# Minibinder design against a Halostella DUF7344 protein

The target is a DUF7344 domain-containing protein from Halostella.

Target sequence: MVEQTQPFTRTHSIDTSTDVPLDDVFEALADERRRLILRRLREGDPPVSTGRLARELADDGEAAGSKRELETGLHHRDLPKLDDAGVVTYDPESKLVVDCRVEATEPYLDTAERMER

Starting binder sequence: MTAEEVLEININFYIKKARELKRAVRRAARSGSREDIERAEKIIRRMGFAAFLITASSYIIIDEALGLPPRNLRRN

In silico complex, binder last:
């Protein structure tokens, strides 16, 4: 819904500015595991469960750990940290990632991915 | 967003954080408090990612200008 709001009048868009502050973006992206998680969420279509996300990370093979280990880390560490940064919305009671703010991280995540492939 | 734009943003962010880090490290060294140490550590982590993106975007720009194949920084 938000696009280039130049100029002016198109919408009372939210978000364009979507601004997750850059400090929070870089805190979210500073860890390789969190970058892998965000790449999977970008390709998926929230909502997505921690169990499914853990299975996808385990199948990909780039993340260390079994599905069970990855799921535990997602629930207790990684998703809460991404939620605190404002990059995802995580519901710990249902264990669902409800939303992911792809636009806030995409340019940096894409640059990292191009050099990590 | 282009690799050149990413480079510019990350250089500016890195410089700003370096100034903040100088103050944060001095405060942490003086106080020894866990809170001040954690503040400095957060700045260090954010600068580390910015430094990685500066490197990555620089190589993307150079490789594209020279017609070279992409490189994988993770393997170096």
């Amino acid at each position: 819904m938000v696009e280039q709001t130049q100029p002016f009048t198109r919408t009372h868009s939210i978000d364009t500015s979507t601004d997750v502050p850059l400090d929070d973006v870089f805190e979210a992206l500073a860890d390789e595991r969190r970058r892998l998680i965000l790449r999977r969420l970008r390709e998926g279509d929230p909502p997505v469960s921690t169990g499914r996300l853990a299975r996808e990370l385990a199948d990909d093979g780039e993340a260390a750990g079994s599905k069970r280990e990855l799921e535990t880390g997602l629930h207790h560490r990684d998703l809460p940290k991404l939620d605190d940064a404002g990059v995802v919305t995580y519901d710990p009671e249902s264990k669902l990632v409800v939303d992911c703010r792809v636009e806030a991280t995409e340019p940096y995540l894409d640059t990292a991915e191009r050099m990590e492939r | 967003m282009t690799a050149e734009e990413v480079l510019e943003i990350n250089i500016n962010f890195y410089i700003k954080k370096a100034r903040e880090l100088k103050r944060a490290v001095r405060r942490a060294a003086r106080s020894g408090s866990r809170e001040d140490i954690e503040r400095a550590e957060k700045i260090i982590r954010r600068m580390g990612f910015a430094a990685f993106l500066i490197t990555a975007s620089s190589y993307i720009i150079i490789d594209e200008a020279l017609g070279l194949p992409p490189r994988n920084l993770r393997r170096n």

All structures and binding effects described here come from computation, and none has been measured.

## The patch around target Asp23, Phe26 and Glu27

The first design introduces K17R/R46H/L73M into the starting binder, and predicted binding is weaker. Binder Arg46 forms salt bridges with target Asp23 and Glu27 while lying against Phe26. Histidine keeps the Phe26 contact and hydrogen bonds to Glu27, but makes neither bridge. On the binder's first helix, Lys17 also pairs with Asp23, which the new arginine only grazes. In the binder's C-terminal loop, Met73 lacks leucine's contact with target Met115. Any of these losses could contribute, and the starting design remains the incumbent.

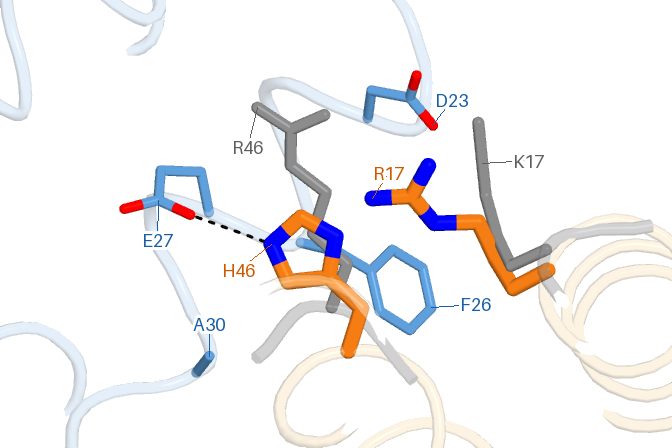
R46H and K17R are shown near target Asp23, Phe26, Glu27 and Ala30, with old side chains in gray, new ones in orange and target residues in blue. These views use one predicted model apiece and draw its polar contacts as dashes; the text follows the consensus of the predictions, so the two can differ.

## The binder's second helix and the loop beyond it

With L53V alone, predicted binding is stronger. Leu53, on the binder's second helix, lies against target Tyr108, Thr111 and Ala112. The shorter valine keeps only Thr111, while binder Phe49, one turn away, gains contact with Tyr108. A plausible reading is that leucine crowds this spot and that a smaller hydrophobic side chain lets the neighboring ring settle in. L53V is carried forward in the new incumbent.

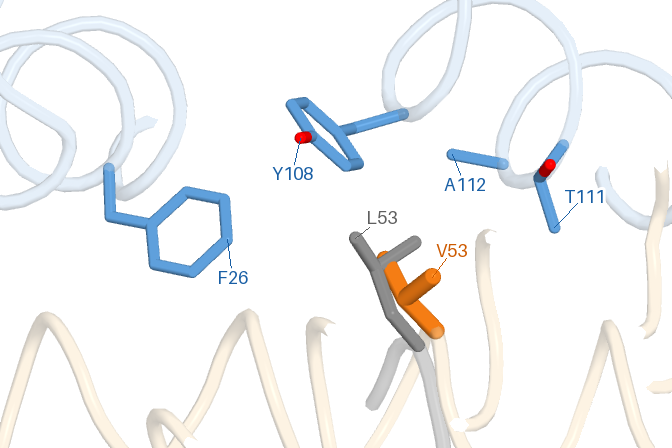
L53V is shown with target Phe26, Tyr108, Thr111 and Ala112.

F49H/P70A/L73M makes predicted binding far weaker. The model cannot place this binder reliably, so only the old contacts can be read. Binder Phe49 sits among target Phe26, Leu29, Ala30, Arg35, Tyr108 and Ala112, a largely nonpolar pocket that probably suits a smaller, polar ring poorly. In the binder's loop, Pro70 has no lasting target contact, while Leu73 rests on target Met115 and shares a backbone hydrogen bond with it. Position 49 is the natural suspect, though it is not tested alone.

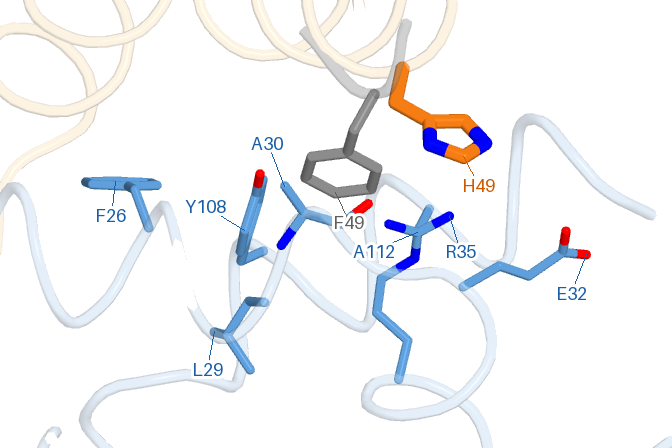
F49H is shown among target Phe26, Leu29, Ala30, Arg35, Tyr108 and Ala112.

For M1I/F52N/R74Y, predicted binding is also far weaker, and the binder's placement is again uncertain. In the incumbent, binder Met1 touches target Pro107, and binder Phe52 covers target Ala112, Met115 and Glu116. Binder Arg74 forms a salt bridge with target Glu32 and leans on Glu116. Asparagine offers much less nonpolar surface than phenylalanine, and tyrosine cannot form a salt bridge, but the contacts do not reveal which change matters.

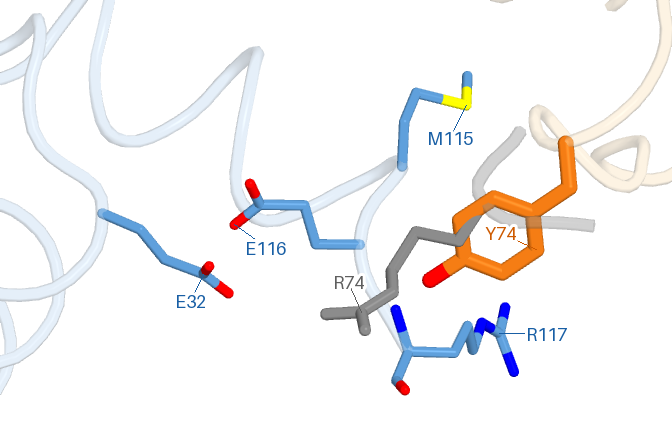
R74Y is shown near target Glu32, Met115, Glu116 and Arg117, with the variant laid onto the earlier design's pose.

The next design, R45N/F52R/N72W, has weaker predicted binding. Binder Arg45 pairs with target Glu27, whereas asparagine merely brushes Ala30. Arginine at binder position 52 gains a salt bridge with target Glu116, but gives up the contacts with Ala112 and Met115 and brings its positive charge close to target Arg35. Binder Trp72 lies against target Arg114, where asparagine touched Arg117.

Elsewhere, binder Tyr59 gains contact with target Met115, while binder Phe49, Leu73 and Arg74 lose target Ala30, Met115 and Glu32, respectively. The new salt bridge seems not to make up for the accompanying losses and repulsion.

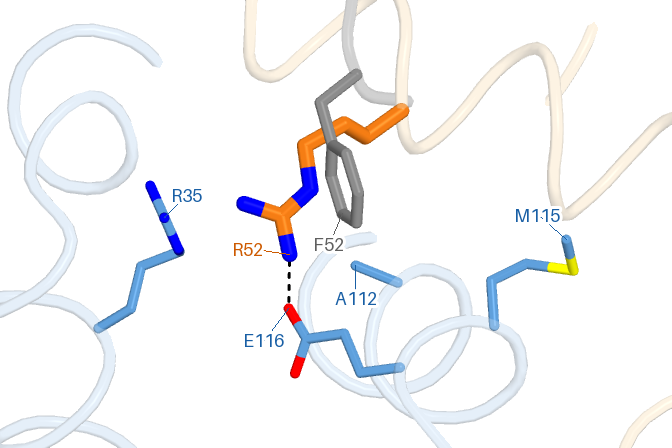
F52R is shown with target Arg35, Ala112, Met115 and Glu116.

S57T on its own weakens predicted binding. Ser57, on the binder's second helix, only skims target Thr111, and threonine makes fuller contact with it. That gain does not explain the result. The added methyl group may crowd a close approach between helices, or the branched side chain may suit this helical position less well.

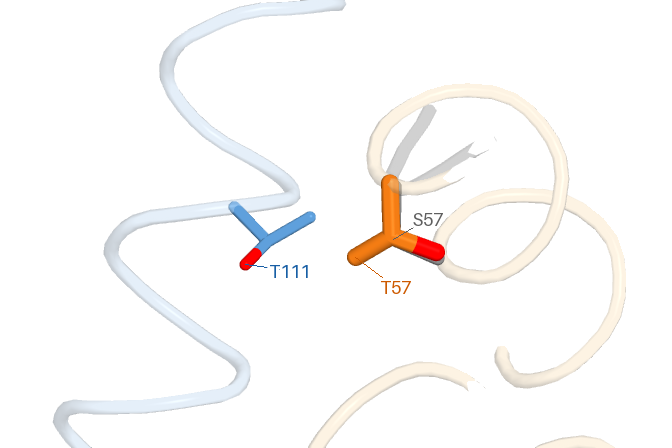
S57T is shown beside target Thr111.

Predicted binding is far weaker with the single mutation E64K. Glu64, toward the end of the binder's second helix, forms a salt bridge with target Arg114. Lysine makes no persistent target contact, and binder Arg74 also loses its contacts with target Glu32 and Glu116. The charge reversal probably replaces attraction to Arg114 with repulsion and unsettles the loop that follows. Because it stands alone, this mutation is direct evidence that the predictions favor glutamate over lysine here.

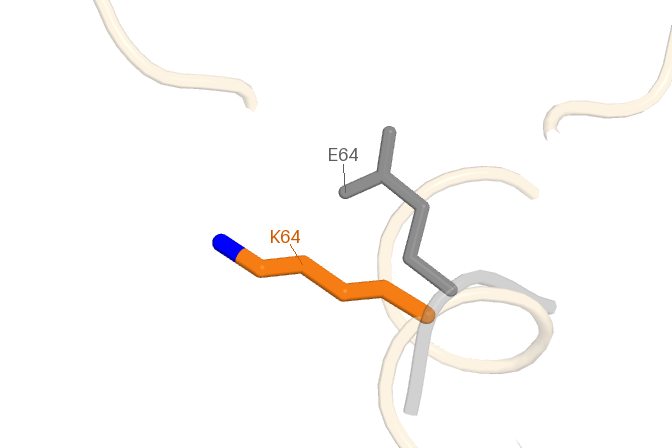
E64K is shown with the old binder laid onto the new pose, and no target residue is close enough to be drawn.

## The pocket around target Phe26 and Tyr108 and its margins

I9L/R71Y/N72Y gives weaker predicted binding. Locally, contacts grow or hold. Binder Leu9 keeps isoleucine's contact with target Tyr108 and adds Leu22. In the binder's loop, Tyr71 settles against target Met115, which arginine only brushed, and Tyr72 preserves the contact with target Arg117.

The losses fall at unmutated positions. Binder Arg46 and Arg74 lose their salt bridges with target Asp23 and Glu32, and binder Leu73 leaves target Met115. The new side chains may gain their contacts by shifting the binder at the expense of existing ones.

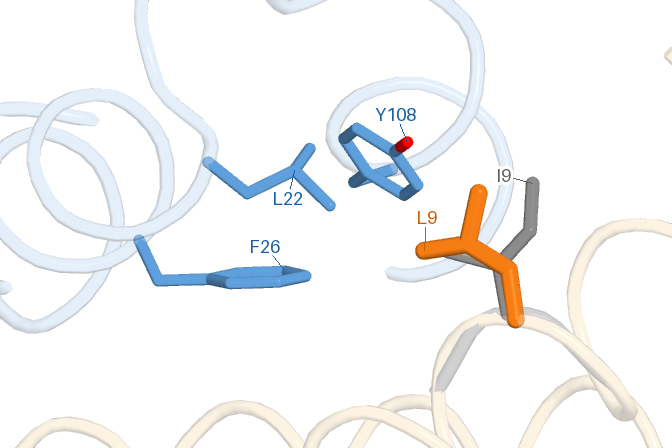
I9L is shown near target Leu22, Phe26 and Tyr108, with the old binder laid onto the new pose.

When the mutations are I9L/F49T/R74E, predicted binding is far weaker. No dependable complex emerges. Threonine is probably too small and polar to fill the pocket that binder Phe49 occupies, and glutamate at binder position 74 would face target Glu32 with a like charge. I9L, beside target Tyr108, was compatible with a defined placement in the previous design, which points toward the other two mutations without separating them.

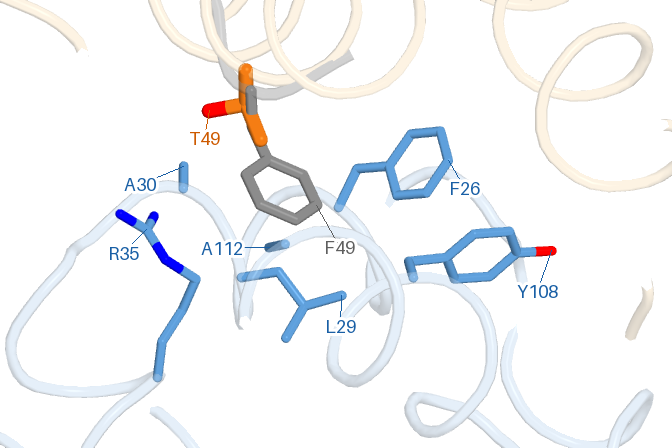
F49T is shown among target Phe26, Leu29, Ala30, Arg35, Tyr108 and Ala112, with the variant laid onto the earlier design's pose.

F49L/I60L likewise leaves predicted binding far weaker. The model finds no convincing placement, although both mutations preserve hydrophobic character. Binder Ile60 lies against target Arg114 and Met115, and leucine's different branching could disturb that fit. Still, histidine, threonine and leucine at binder position 49 have now each accompanied the same collapse. Each came with other mutations, but together they suggest that this pocket needs the size and flat shape of a phenyl ring as well as hydrophobicity.

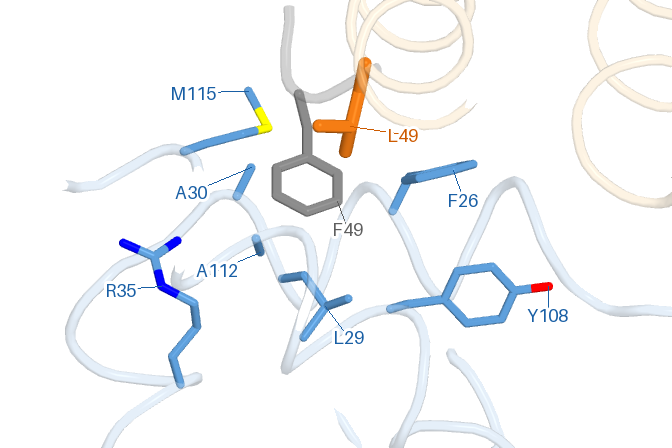
F49L is shown with target Phe26, Leu29, Ala30, Arg35, Tyr108, Ala112 and Met115.

## The target helix from Leu22 to Ala30

With K42E/R46P/R74L, predicted binding is weaker. Binder Lys42 lightly touches target Glu27, while glutamate, now sharing its charge, stays away. Binder Pro46 contacts target Phe26 and Ala30 but forfeits arginine's salt bridges, and proline tends to distort a helix. Binder Leu74 retains target Glu116 but cannot pair with Glu32.

Other contacts rearrange as well. Binder Phe13 leaves target Leu22 and Asp23, and binder Arg45 loses its bridge to target Glu27. Binder Ile9 gains target Leu22, and binder Lys16 pairs with target Asp23. Lost charge pairing and a strained helix are both plausible causes.

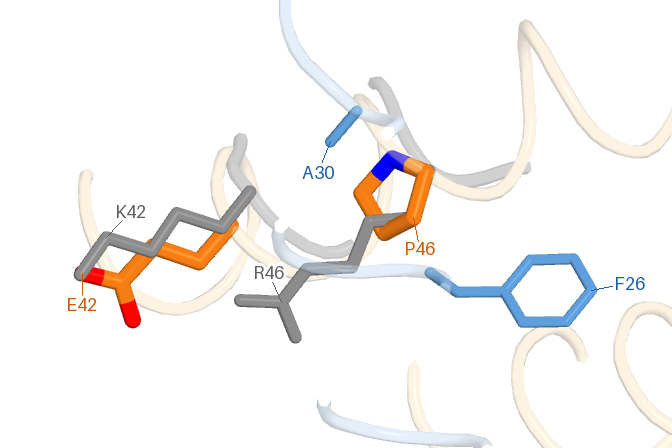
R46P and K42E are shown with target Phe26 and Ala30, with the old binder laid onto the new pose.

R46M/D63E yields stronger predicted binding. Binder Met46 keeps the contacts with target Phe26 and Glu27 without forming salt bridges, and binder Lys42 now pairs with Glu27. Binder position 63 has no stable target contact as either aspartate or glutamate. The gain comes even though binder Arg45 and Arg74 lose their bridges, binder Phe49 loses target Ala30, and binder Glu20 approaches the like-charged target Asp23.

Position 46 therefore need not be charged. Unlike histidine or proline, methionine offers a long, flexible, helix-friendly side chain, which may cover Phe26 well while Lys42 takes over the charge pairing. D63E could also contribute, perhaps by stabilizing the helix. Both mutations enter the incumbent.

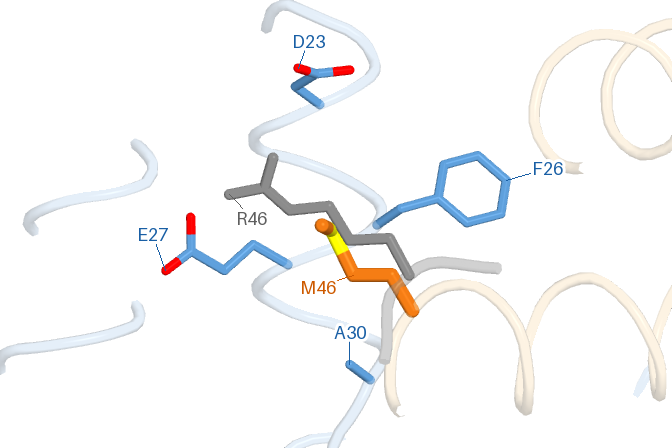
R46M is shown with target Asp23, Phe26, Glu27 and Ala30.

Predicted binding is stronger with N10S/F13V/F52Q. On the binder's first helix, Asn10 rests against target Phe26, whereas serine only grazes Phe26 and Tyr108. Binder Val13 keeps phenylalanine's contacts with target Leu22 and Phe26 but drops Asp23. On the second helix, Gln52 gives up the ring's coverage of target Ala112, Met115 and Glu116, and just brushes Arg35 and Glu116.

Meanwhile, binder Val6 and Val53 both gain contact with target Tyr108. Removing bulk may let the helices seat more closely, although no single mutation can be credited. The result also shows that position 52 need not be aromatic, so losing that ring is unlikely by itself to explain the earlier asparagine and arginine designs. All three mutations are carried forward.

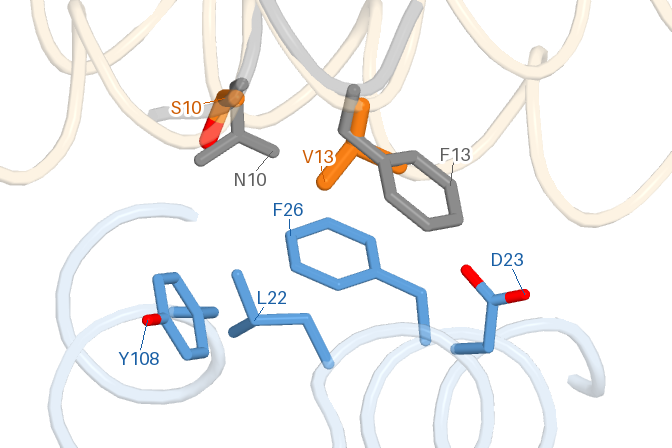
F13V and N10S are shown with target Leu22, Asp23, Phe26 and Tyr108.

## The target helix from Pro107 to Met115 and the binder surface nearby

V6I/S57A leaves predicted binding about the same. Binder Ile6 keeps valine's contacts with target Tyr108 and Thr111 and extends to Pro107. Binder Ala57 skims Thr111 as serine does, and binder Arg71 gains contact with target Met115. The added contacts bring no evident benefit, and the incumbent stays. Position 57 appears to accept alanine, consistent with a preference for small residues.

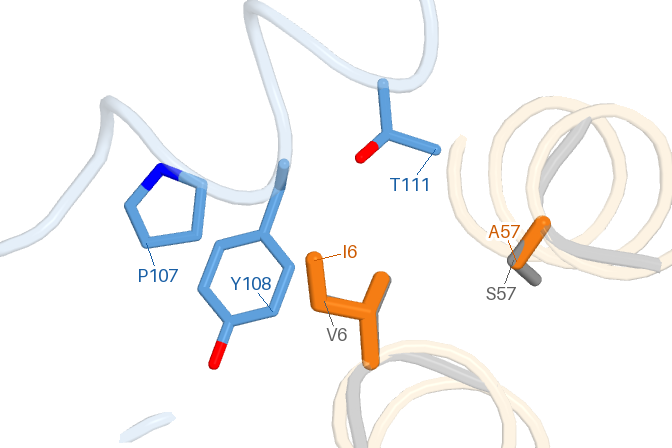
V6I and S57A are shown near target Pro107, Tyr108 and Thr111, with the old binder laid onto the new pose.

A65R makes no appreciable difference to predicted binding. Neither alanine nor arginine at this position on the binder's second helix holds a contact with the target. A positive charge is thus tolerated right beside binder Glu64, presumably because this side chain points away from the interface.

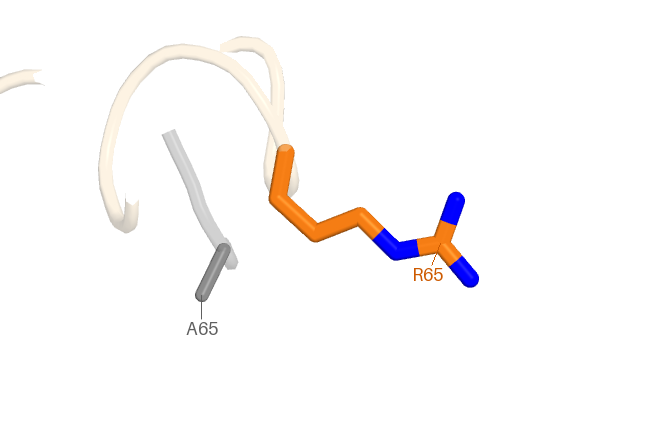
A65R is shown, with no target residue close enough to be drawn.

For V6I/Y59E, predicted binding is essentially unchanged. Binder Ile6 again adds target Pro107 to its contacts, and binder Glu59 lies against target Met115 just as tyrosine does. Neither mutation is retained.

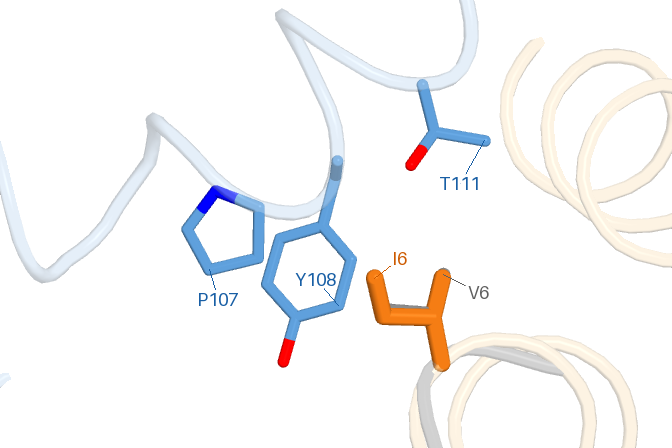
V6I is shown near target Pro107, Tyr108 and Thr111, with the old binder laid onto the new pose.

Y59E alone also keeps predicted binding level with the incumbent. The contact with target Met115 survives the exchange of an aromatic ring for an acidic side chain. Binder position 59 probably sits at the rim, where glutamate's methylene groups can touch methionine while its charge stays in water.

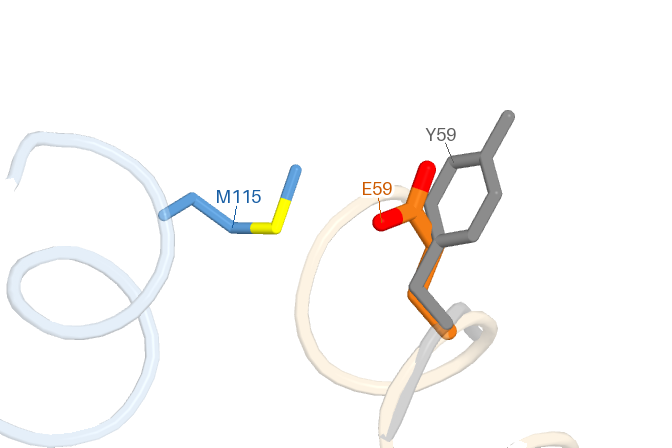
Y59E is shown beside target Met115.

Combining V6I/S57A/A65R produces no clear change in predicted binding. Binder Ile6 reaches target Pro107, binder Ala57 remains in light contact with target Thr111, and binder Arg65 stays clear of the target. Mutations that were neutral in separate designs remain neutral together, and the incumbent stands.

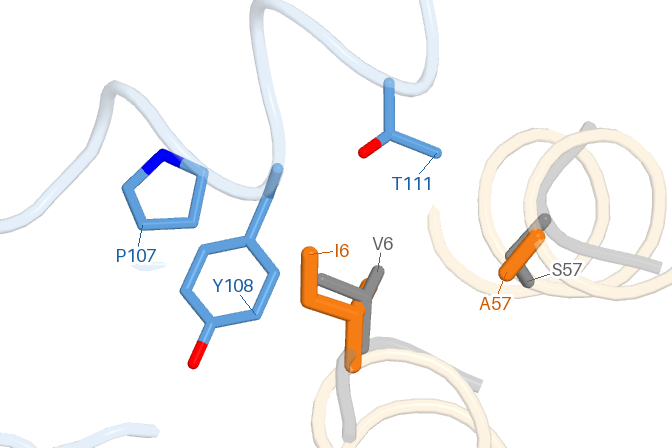
V6I and S57A are shown with target Pro107, Tyr108 and Thr111.

## The resulting complex

The best design carries N10S/F13V/R46M/F52Q/L53V/D63E. Its predicted binding is far stronger than that of the starting binder, and its interface is modelled with confidence.

Final binder sequence: MTAEEVLEISINVYIKKARELKRAVRRAARSGSREDIERAEKIIRMMGFAAQVITASSYIIIEEALGLPPRNLRRN

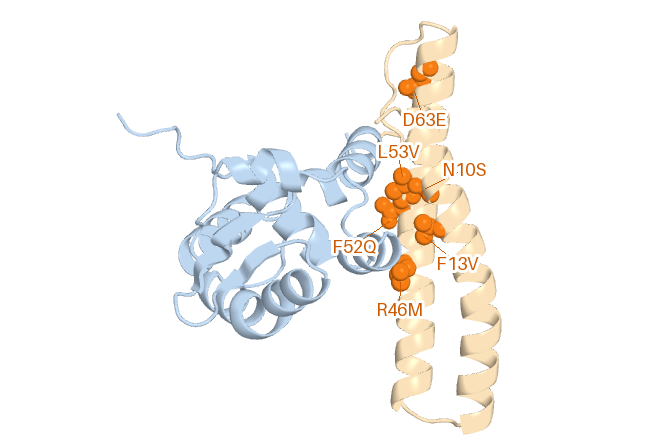
The whole final complex is shown with the target in pale blue, the binder in pale orange and the side chains that differ from the start as orange spheres.

## What this target wants from a binder

The predictions favor a phenylalanine at binder position 49, set among target Phe26, Leu29, Arg35, Tyr108 and Ala112. Around it they favor compact side chains: valine at 53 against target Tyr108 and Thr111, alanine at 50 and 56, and serine or alanine at 57. Binder Val6, Ile9 and Val13 extend this nonpolar surface across target Thr111, Tyr108, Leu22 and Phe26. The support for valine at 53 is direct, while Ser10, Val13, Met46, Gln52 and Glu63 are favored only as parts of combinations.

At the acidic edge, the best model has binder Lys16 and Lys17 paired with target Asp23, binder Lys42 paired with target Glu27, and binder Met46 lying across Phe26 and both acids. At the opposite edge, binder Ile60 meets target Arg114, while binder Leu73 and Arg74 rest on target Met115 and Glu116. The predictions favor keeping glutamate at binder position 64, which pairs with Arg114 in earlier models, although that bridge is not among the final model's contacts. Binder positions 59 and 65 tolerate the charged residues tried, and position 6 accepts valine or isoleucine.

The predictions argue against lysine at binder position 64 and extra bulk at 53 or 57. With less certainty, they also argue against replacing Phe49, putting proline at 46, or placing a positive charge at 52 beside target Arg35. Added contacts alone do not reliably strengthen predicted binding, and the pattern instead suggests keeping the central aromatic ring while giving its neighbors room to fit.